Researcher: What stands out at this site is an acidic residue, a glutamate on a helix, which the binder meets with several side chains at once. The target is a PIN domain-containing protein from an unclassified Methanothrix, and the chain shown may be one domain of it. The binder is a nanobody.
Target sequence: MESEAVLAILKRCLSEWTLIGSEAIDYEISRIPDIERRCKAERIASISREKIIVDEPIVSRAREIEMHGLKPMDALHLACAERSADVMLTTDDEIVRAAMRMSADIKVRVMNPARWLLDVL
Starting nanobody: EVQLAESGGGLVEPGGSLRLSCAASGRISSIIAMGWGRQAPGKQRELVATISSGGNTLYVDSVKGRFTISRDNAKNTVYLQMNSLKPEDTAVYYCNALIINPSDHPEFSWGQGTQVTVSS

Predicted structure:
Amino acid sequence: MESEAVLAILKRCLSEWTLIGSEAIDYEISRIPDIERRCKAERIASISREKIIVDEPIVSRAREIEMHGLKPMDALHLACAERSADVMLTTDDEIVRAAMRMSADIKVRVMNPARWLLDVL
Amino acid sequence: EVQLAESGGGLVEPGGSLRLSCAASGRISSIIAMGWGRQAPGKQRELVATISSGGNTLYVDSVKGRFTISRDNAKNTVYLQMNSLKPEDTAVYYCNALIINPSDHPEFSWGQGTQVTVSS
Repeated sequence: MESEAVLAILKRCLSEWTLIGSEAIDYEISRIPDIERRCKAERIASISREKIIVDEPIVSRAREIEMHGLKPMDALHLACAERSADVMLTTDDEIVRAAMRMSADIKVRVMNPARWLLDVL
Repeated sequence: EVQLAESGGGLVEPGGSLRLSCAASGRISSIIAMGWGRQAPGKQRELVATISSGGNTLYVDSVKGRFTISRDNAKNTVYLQMNSLKPEDTAVYYCNALIINPSDHPEFSWGQGTQVTVSS
């Protein structure tokens, strides 16, 4: 179910939608120990047409987001998404729940990929 | 901690070229991205170019096509090749690194800077 939704979303990113990457995502991909998983992640990341440079305002914003209980790297990803994205998709339910608790303070939607695809189709 | 050592600055005529180097040492595994910023007299520091852990490069518009950032992983060194230099490129150039500090937070580490002067 979720893997099928992710594939459908990625197909749309070749034409209708824009996949946005970041220096933070590149770092996390580079640390994947399994070669096959890392290569797959790199191929998916190559679909992106924009990459976010992490600057001092993003780092400062990430620290604000952490105060709501997110781990530092998760907060950094969310701060990057706020800069340029309409939605951040994640299968990590803790991040989705945290974003729902902060909804007035967060400038980007955070959703599960399968739920989001159902909403927009 | 990450230490950054820049070199390669100098005085050059318009249209000339310079190559900046930045060697990183210390907690290399904590580096998310390395890059270059610059600060012209009376102006705020601006990012110029970055290279991520995966080797992806990004440039600000004013230097695209003229500047090239690259990395030698064996030496933990990042280079900025600056071609077709213009007087408006005159600035102190700073190497930077976005790192994960020991408290697991992202932060910037900056070098001491190297002067680039393009005089007409």
That glutamate is Glu23. What surrounds it?

Modeller: First, a caution: everything here, structures and outcomes alike, is computed, and none of it has been measured. Numbers run sequentially along each chain.

In the starting model, the binder's Ile32 and Ala33 in CDR1 pack against the target's Glu23, and Thr50 in CDR2 hydrogen-bonds to it. Next door, Ser52 and Asn56 hydrogen-bond to Asp26, on the same face of the target. CDR3 covers the rest: Leu98 on Val54, Ile100 on Tyr27 and Met73, Pro106 on Val59 and Leu76, and Phe108 on Asp55, Glu56 and Val59. His105 hydrogen-bonds to Glu66, and the framework residue Trp110 to Glu56.

Researcher: Start with Thr50, then. The replacement is T50M, which trades the small polar partner of Glu23 for a longer, greasy side chain. How does the mutant fare?

Modeller: The predicted effect is negative: it ranks below the starting design, which stays the best design so far. The model doesn't settle on a placement it trusts, so there are no new contacts to read. A likely reason is that methionine's side chain cannot hydrogen-bond to Glu23 as threonine does.

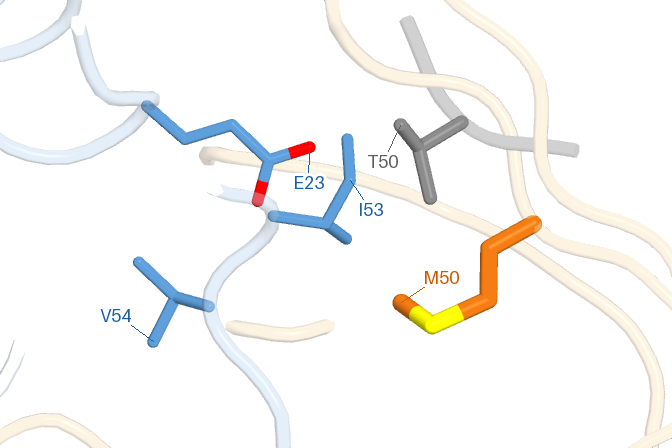
Close-up of T50M with the old side chain in gray, the new one in orange and the target's Glu23, Ile53 and Val54 in blue. In every panel, a dashed line is a polar contact in that particular model; the text goes by what most predictions agree on, which may be fewer bonds.

Researcher: Next is P106L in CDR3. Pro106 packs on Val59 and Leu76, two hydrophobic residues of the target's helices. Does leucine serve there?

Modeller: This mutant is expected to be a much weaker binder than the best design so far, so proline stays. No dependable pose comes out. Leucine is hydrophobic too, so lost greasiness is a poor explanation; proline's rigidity may be what matters.

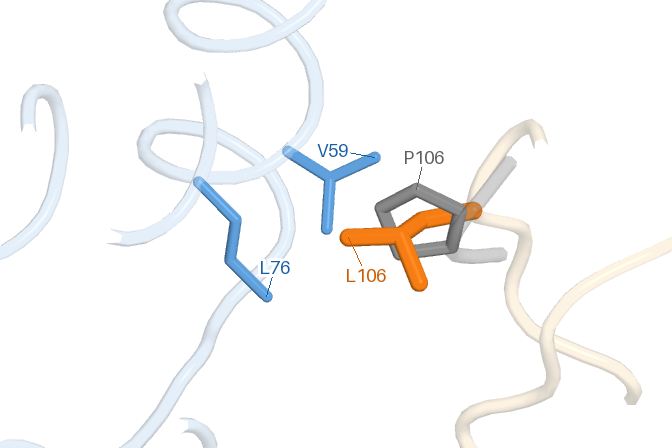
Close-up of P106L beside the target's Val59 and Leu76.

Researcher: What about S53F? Ser53, in CDR2, only grazes the target's Asp26, Tyr27 and Ser30. Phenylalanine offers an aromatic ring near that tyrosine.

Modeller: It is predicted to weaken binding severely, and the serine is kept. The ring gains no contact that can be relied on, because the modelled complex is itself uncertain. Phenylalanine is far bulkier than serine, and the likeliest problem is room.

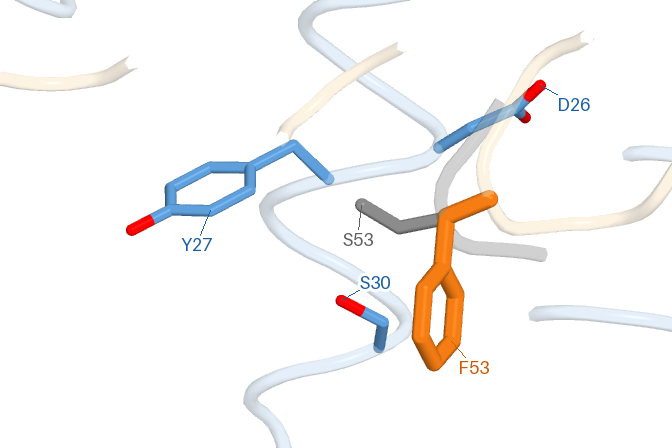
Close-up of S53F beside the target's Asp26, Tyr27 and Ser30.

Researcher: Now D104S, in CDR3. Asp104 lies at the edge of the interface, with only a light touch on the target's Pro72. The replacement removes a negative charge.

Modeller: Binding is predicted to stay about the same, so the mutant doesn't displace the best design so far. Ser104 brushes Pro72 just as the aspartate does, while Pro106 loses its packing on Val59. The charge probably matters little here, since neither side chain has more than a marginal contact.

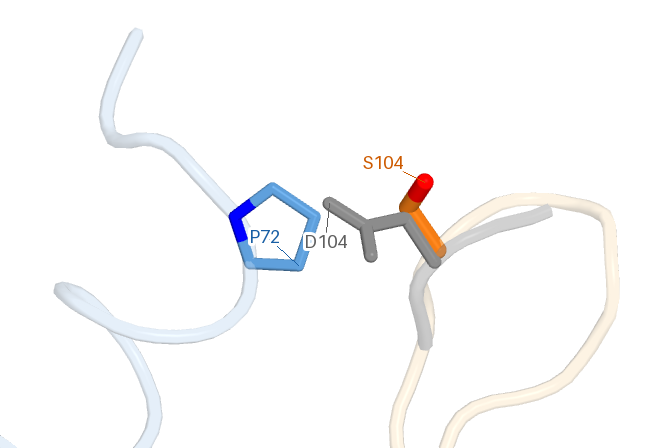
Close-up of D104S beside the target's Pro72.

Researcher: Back to position 50 with T50W. Threonine's hydrogen bond to Glu23 is again at stake, but tryptophan is large and aromatic, and it keeps a polar group.

Modeller: The mutant is predicted to bind far more weakly, and Thr50 remains. Again the model offers no placement worth trusting. Tryptophan can hydrogen-bond in principle, so its bulk is the more likely obstacle.

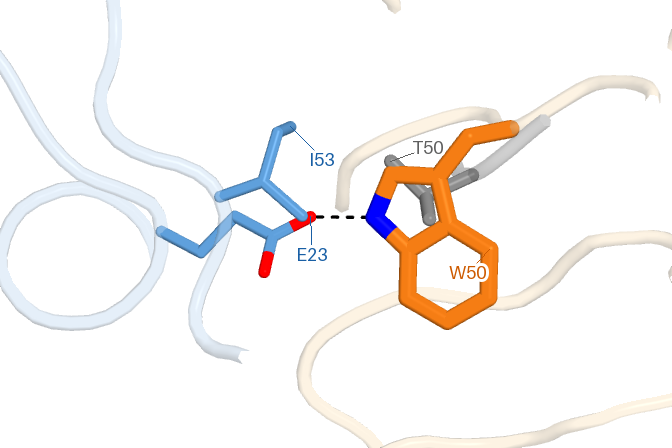
Close-up of T50W beside the target's Glu23 and Ile53.

Researcher: Then I32R in CDR1. Ile32 packs on Glu23 and Tyr27. Arginine swaps a hydrophobic side chain for a long, positively charged one, close to an acidic residue.

Modeller: That is expected to hurt, and by a wide margin, so Ile32 stays. No confident arrangement supports a salt bridge to Glu23. One inference is that a charged side chain is a poor substitute for a greasy one in a spot shared with Tyr27.

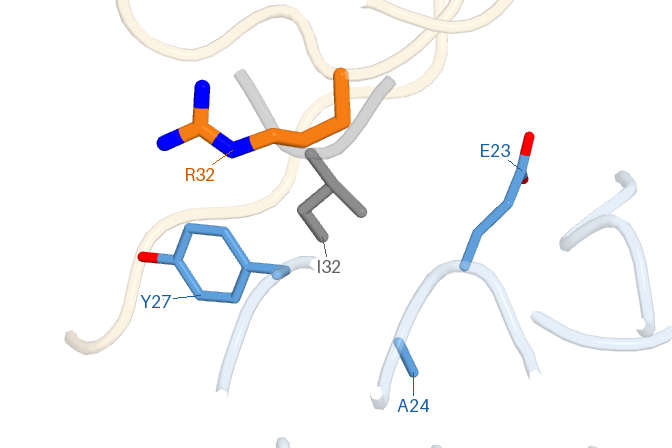
Close-up of I32R beside the target's Glu23, Ala24 and Tyr27.

Researcher: L98H moves to CDR3, where Leu98 packs on Val54 in a loop of the target. Histidine is polar and aromatic. What happens?

Modeller: Much weaker binding is predicted, and the leucine is retained. The contact with Val54 cannot be traced in the mutant, whose pose is unreliable. Histidine differs from leucine in both polarity and shape, and this result alone can't say which counts.

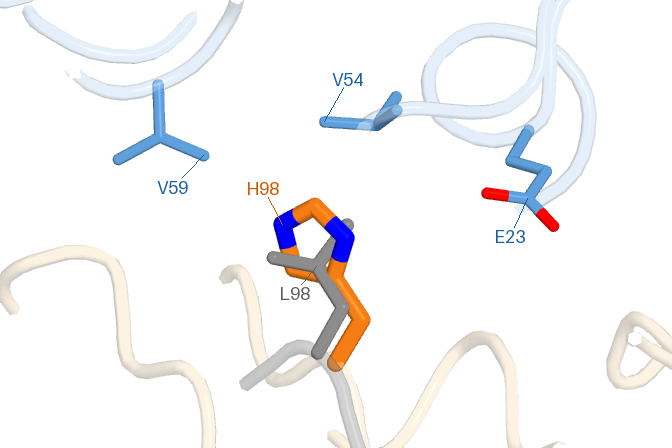
Close-up of L98H, with the mutant laid onto the earlier design's pose, beside the target's Glu23, Val54 and Val59.

Researcher: Take L58N, at the far end of CDR2. Leu58 packs on Lys51 and Ile53 in the target's loop, and asparagine is smaller and polar.

Modeller: Here the predicted effect is positive. The mutant ranks above the starting design and becomes the best design so far, so Asn58 is carried forward. Asn58 still packs on Ile53 but gives up Lys51. Perhaps the smaller side chain simply sits more easily against this loop.

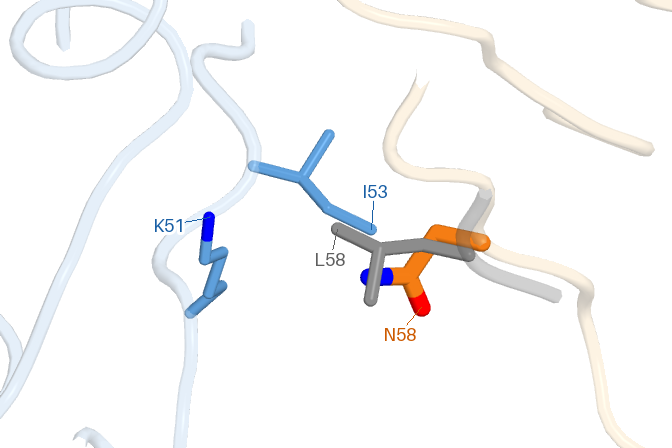
Close-up of L58N beside the target's Lys51 and Ile53.

Researcher: With Asn58 in place, consider F108Y. Phe108, in CDR3, packs on Asp55, Glu56 and Val59. Tyrosine keeps the ring and adds a hydroxyl.

Modeller: This one is expected to be a weaker binder than the best design so far, and Phe108 stays. Tyr108 gains a hydrogen bond to the backbone of Val54 and still packs on Asp55 and Glu56, but its contact with Val59 goes. The added hydrogen bond evidently doesn't make up the difference, and the contacts don't fully explain why.

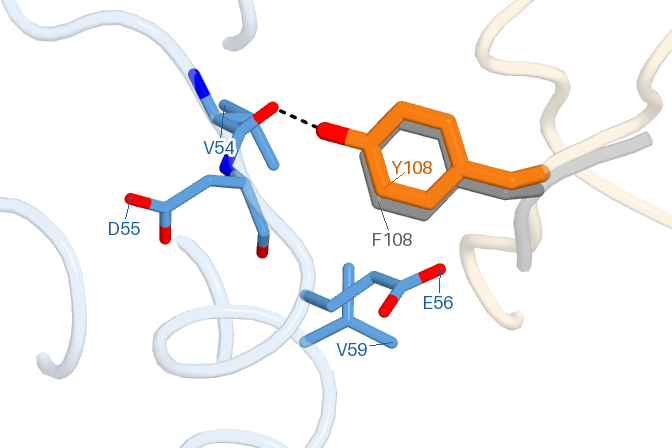
Close-up of F108Y beside the target's Val54, Asp55, Glu56 and Val59.

Researcher: And F108H at the same position? The same three contacts are at stake, with a smaller, more polar ring.

Modeller: It is predicted to strengthen binding. F108H joins L58N in the best design so far. His108 makes the same direct contacts as the tyrosine: a hydrogen bond to the backbone of Val54, and packing on Asp55 and Glu56. Those contacts therefore can't separate the two. Elsewhere, Leu47 now packs on Asp55 and Trp110 hydrogen-bonds to Glu56. Histidine can also carry a positive charge, which might suit these acidic neighbours.

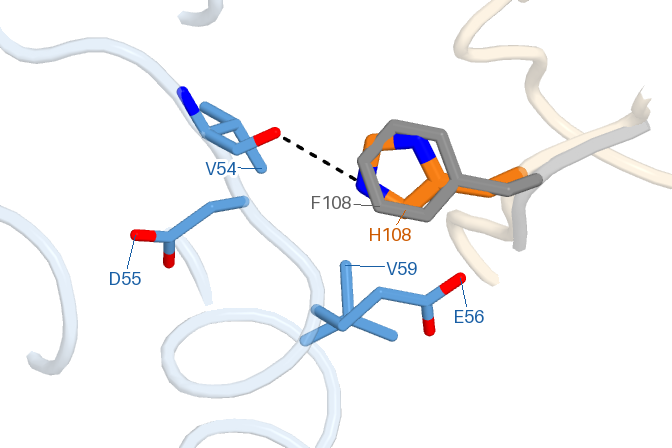
Close-up of F108H beside the target's Val54, Asp55, Glu56 and Val59.

Researcher: Next, S52R in CDR2. Ser52 packs on Glu23 and Asp26 and hydrogen-bonds to Asp26. Arginine would put a positive charge between two acids.

Modeller: Binding is predicted to be far weaker, so the serine is kept. Yet Arg52 does form a salt bridge with Glu23, packs on Ile53 and hydrogen-bonds to the backbone of Val54. The whole pose shifts to allow it. Ile32 reaches Val54, Ile100 reaches Leu76 and Pro102 reaches Tyr27, while Ala33 and Thr50 let go of Glu23 and Leu47 leaves Asp55. A plausible reading is that one large charged side chain displaces several smaller contacts that fit together.

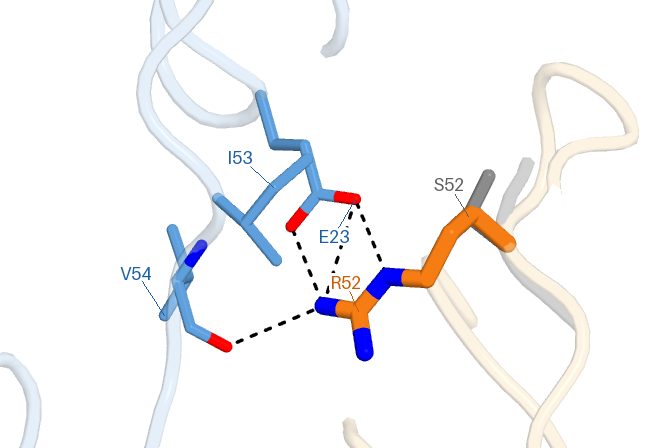
Close-up of S52R, with the old binder laid onto the new pose, beside the target's Glu23, Ile53 and Val54.

Researcher: Try A33L in CDR1. Ala33 is a small residue packed on Glu23, and leucine is a larger hydrophobic one.

Modeller: The replacement is expected to hurt, and alanine stays. Leu33 still packs on Glu23. Thr50 now packs there too, Asn58 hydrogen-bonds to Glu23 and Trp110 packs on Glu56. Against that, Ser52 loses its contacts with both Glu23 and Asp26, including the hydrogen bond. The extra bulk probably pushes its neighbours out of place.

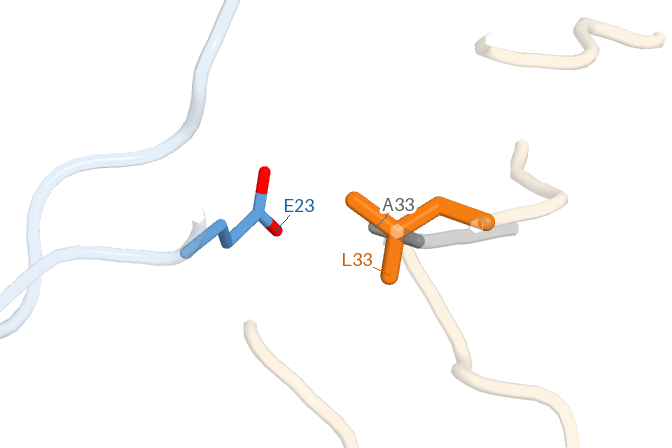
Close-up of A33L beside the target's Glu23.

Researcher: Return to position 98 with L98M. Leu98 packs on Val54, and methionine is also hydrophobic, though longer and unbranched.

Modeller: Despite that similarity, the mutant is predicted to bind much more weakly than the best design so far. Leu98 stays, and no trustworthy pose shows where Met98 would go. Since methionine is hydrophobic, polarity can't be the whole story at this position; leucine's compact, branched shape seems to matter.

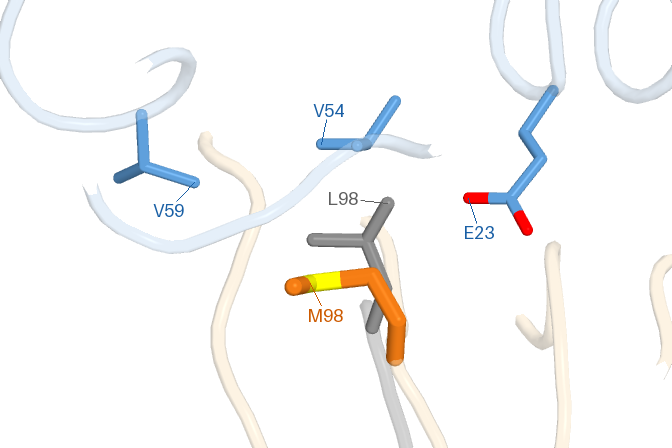
Close-up of L98M beside the target's Glu23, Val54 and Val59.

Researcher: Position 53 again, with S53G this time. Ser53 has light contacts with Asp26, Tyr27 and Ser30, and glycine removes the side chain altogether.

Modeller: The predicted effect is negative, so Ser53 is retained. Gly53 keeps only a faint contact with Ser30. Losing the small polar side chain may cost some contact, and glycine also makes a loop more flexible.

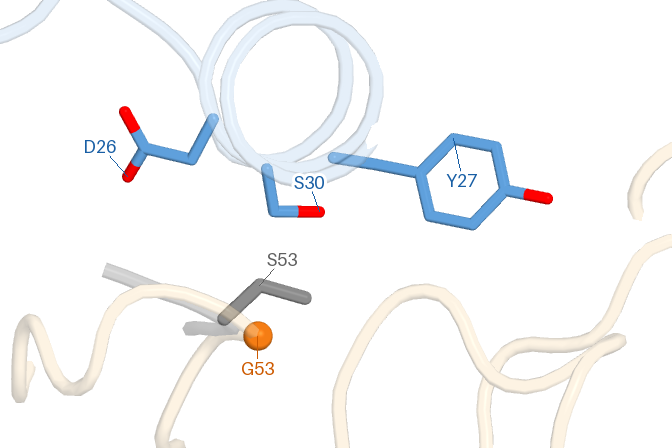
Close-up of S53G beside the target's Asp26, Tyr27 and Ser30.

Researcher: Now N58V. Asn58 packs on Ile53, and valine is similar in size but hydrophobic.

Modeller: No real change is predicted, and Asn58 keeps its place. Val58 packs on Ile53 as well. That suggests polarity is not decisive at position 58, and that a modest size may be enough.

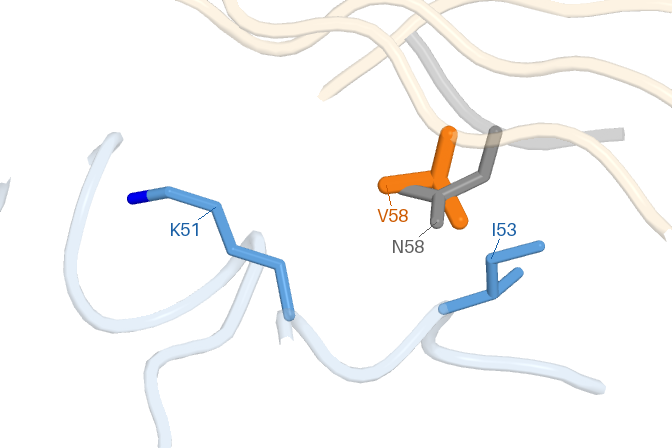
Close-up of N58V beside the target's Lys51 and Ile53.

Researcher: S29P is in CDR1. Ser29 makes only slight contact with the target's Tyr27 and Arg31, and proline is rigid and cannot offer a side-chain hydrogen bond.

Modeller: The mutant is predicted to bind more tightly and becomes the best design so far, now carrying L58N/F108H/S29P. Pro29 has no steady contact with the target, so the contacts don't explain the gain. Proline's stiffness might help to hold the loop in shape, but that is only a guess.

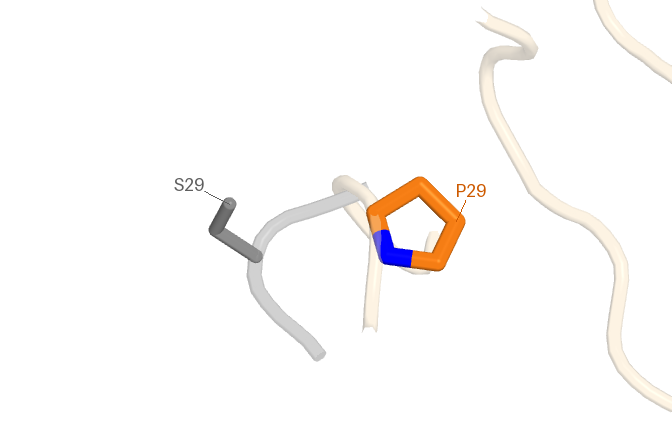
Close-up of S29P, with the old binder laid onto the new pose and no target residue close enough to be drawn.

Researcher: Does S52R behave differently now that Pro29 is present? Ser52 still packs on Glu23 and Asp26 and hydrogen-bonds to Asp26.

Modeller: No, it is again expected to be a far weaker binder, and Ser52 stays. Arg52 makes the same salt bridge with Glu23, the same packing on Ile53 and the same hydrogen bond to the backbone of Val54, in a shifted pose. His105 gains a hydrogen bond to Arg63, and Pro106 packs on Val59. Once more, Ala33 and Thr50 lose Glu23, and Leu47 loses Asp55. The trade still looks poor: one strong charge pair for several well-matched small contacts.

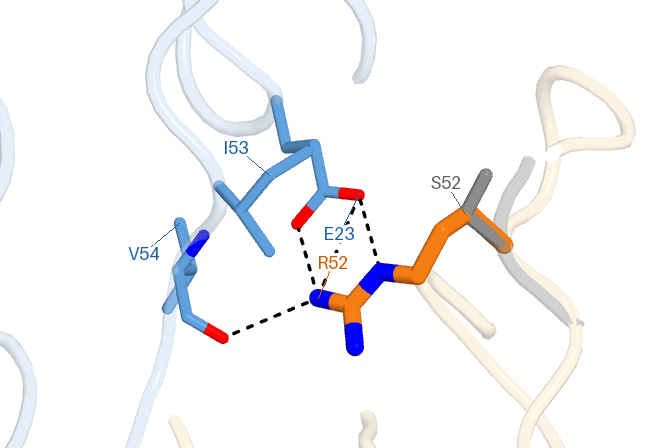
Close-up of S52R in the design carrying Pro29, with the old binder laid onto the new pose, beside the target's Glu23, Ile53 and Val54.

Researcher: And P106V? In the best design so far, Pro106 packs on Leu76, and its backbone hydrogen-bonds to Arg63. Valine is hydrophobic but less rigid.

Modeller: It is predicted to weaken binding, so proline remains. Val106 still packs on Leu76, and Ile100 gains Met73. However, the backbone hydrogen bond to Arg63 disappears, as does Trp110's bond to Glu56. As with leucine, a hydrophobic side chain isn't sufficient, which fits a role for proline's rigidity.

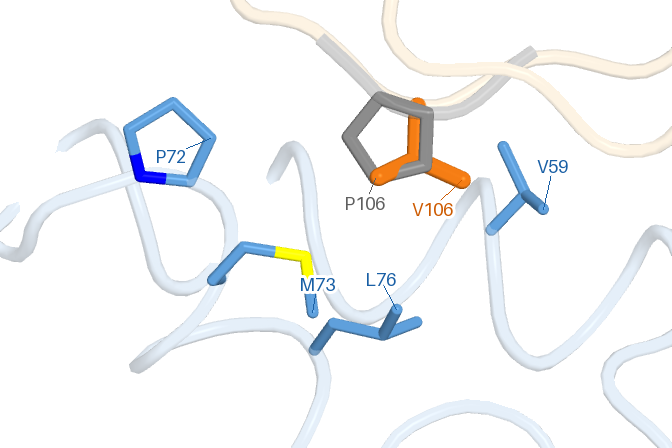
Close-up of P106V beside the target's Val59, Pro72, Met73 and Leu76.

Researcher: Which design finishes on top, and what does it look like?

Modeller: The one carrying L58N/F108H/S29P, which is predicted to bind far more tightly than the starting design. The model is moderately confident of its interface.
Final nanobody: EVQLAESGGGLVEPGGSLRLSCAASGRIPSIIAMGWGRQAPGKQRELVATISSGGNTNYVDSVKGRFTISRDNAKNTVYLQMNSLKPEDTAVYYCNALIINPSDHPEHSWGQGTQVTVSS

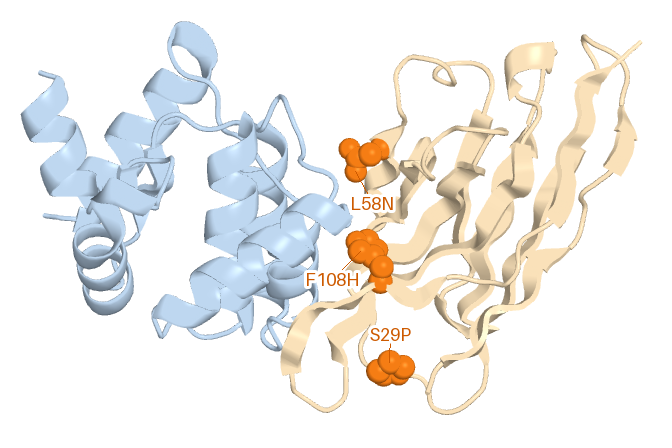
The whole final complex, with the target in pale blue, the binder in pale orange and the side chains that differ from the start shown as orange spheres.

Researcher: So what does this target want from a binder?

Modeller: Around Glu23 and Asp26, the predictions favor small, closely fitted side chains. Thr50 and Ser52 supply hydrogen bonds, and Ala33 leaves them room. Methionine or tryptophan at 50, leucine at 33 and arginine at 52 all score worse. Ser53 also looks best left as it is: phenylalanine is expected to hurt badly, and glycine less so.

Researcher: With so much acid on the target, is positive charge not the obvious choice?

Modeller: Not by itself. Arginine fares very poorly at 32, where a hydrophobic residue is favored beside Tyr27, and at 52, even with a salt bridge modelled. Histidine at 108 is the gentler case, set against Asp55, Glu56 and the backbone of Val54. It outranks phenylalanine, while tyrosine falls below it, though the reason remains uncertain.

Researcher: And the hydrophobic positions?

Modeller: They are particular about shape. Leu98 on Val54 tolerates neither histidine nor methionine in these predictions, and Pro106 is preferred over leucine and valine. Position 58, against Ile53, favors asparagine over leucine, with valine about equal to asparagine. Position 104 seems indifferent to losing its charge. Pro29 helps without touching the target, so a residue outside the contacts can still matter. Asn56, His105 and Trp110 also make polar contacts in the final model, with Asp26, Glu66 and Glu56, but no replacement tests them. What to avoid, then, is bulk or charge that breaks up the small contacts around Glu23, however attractive the new contact looks alone.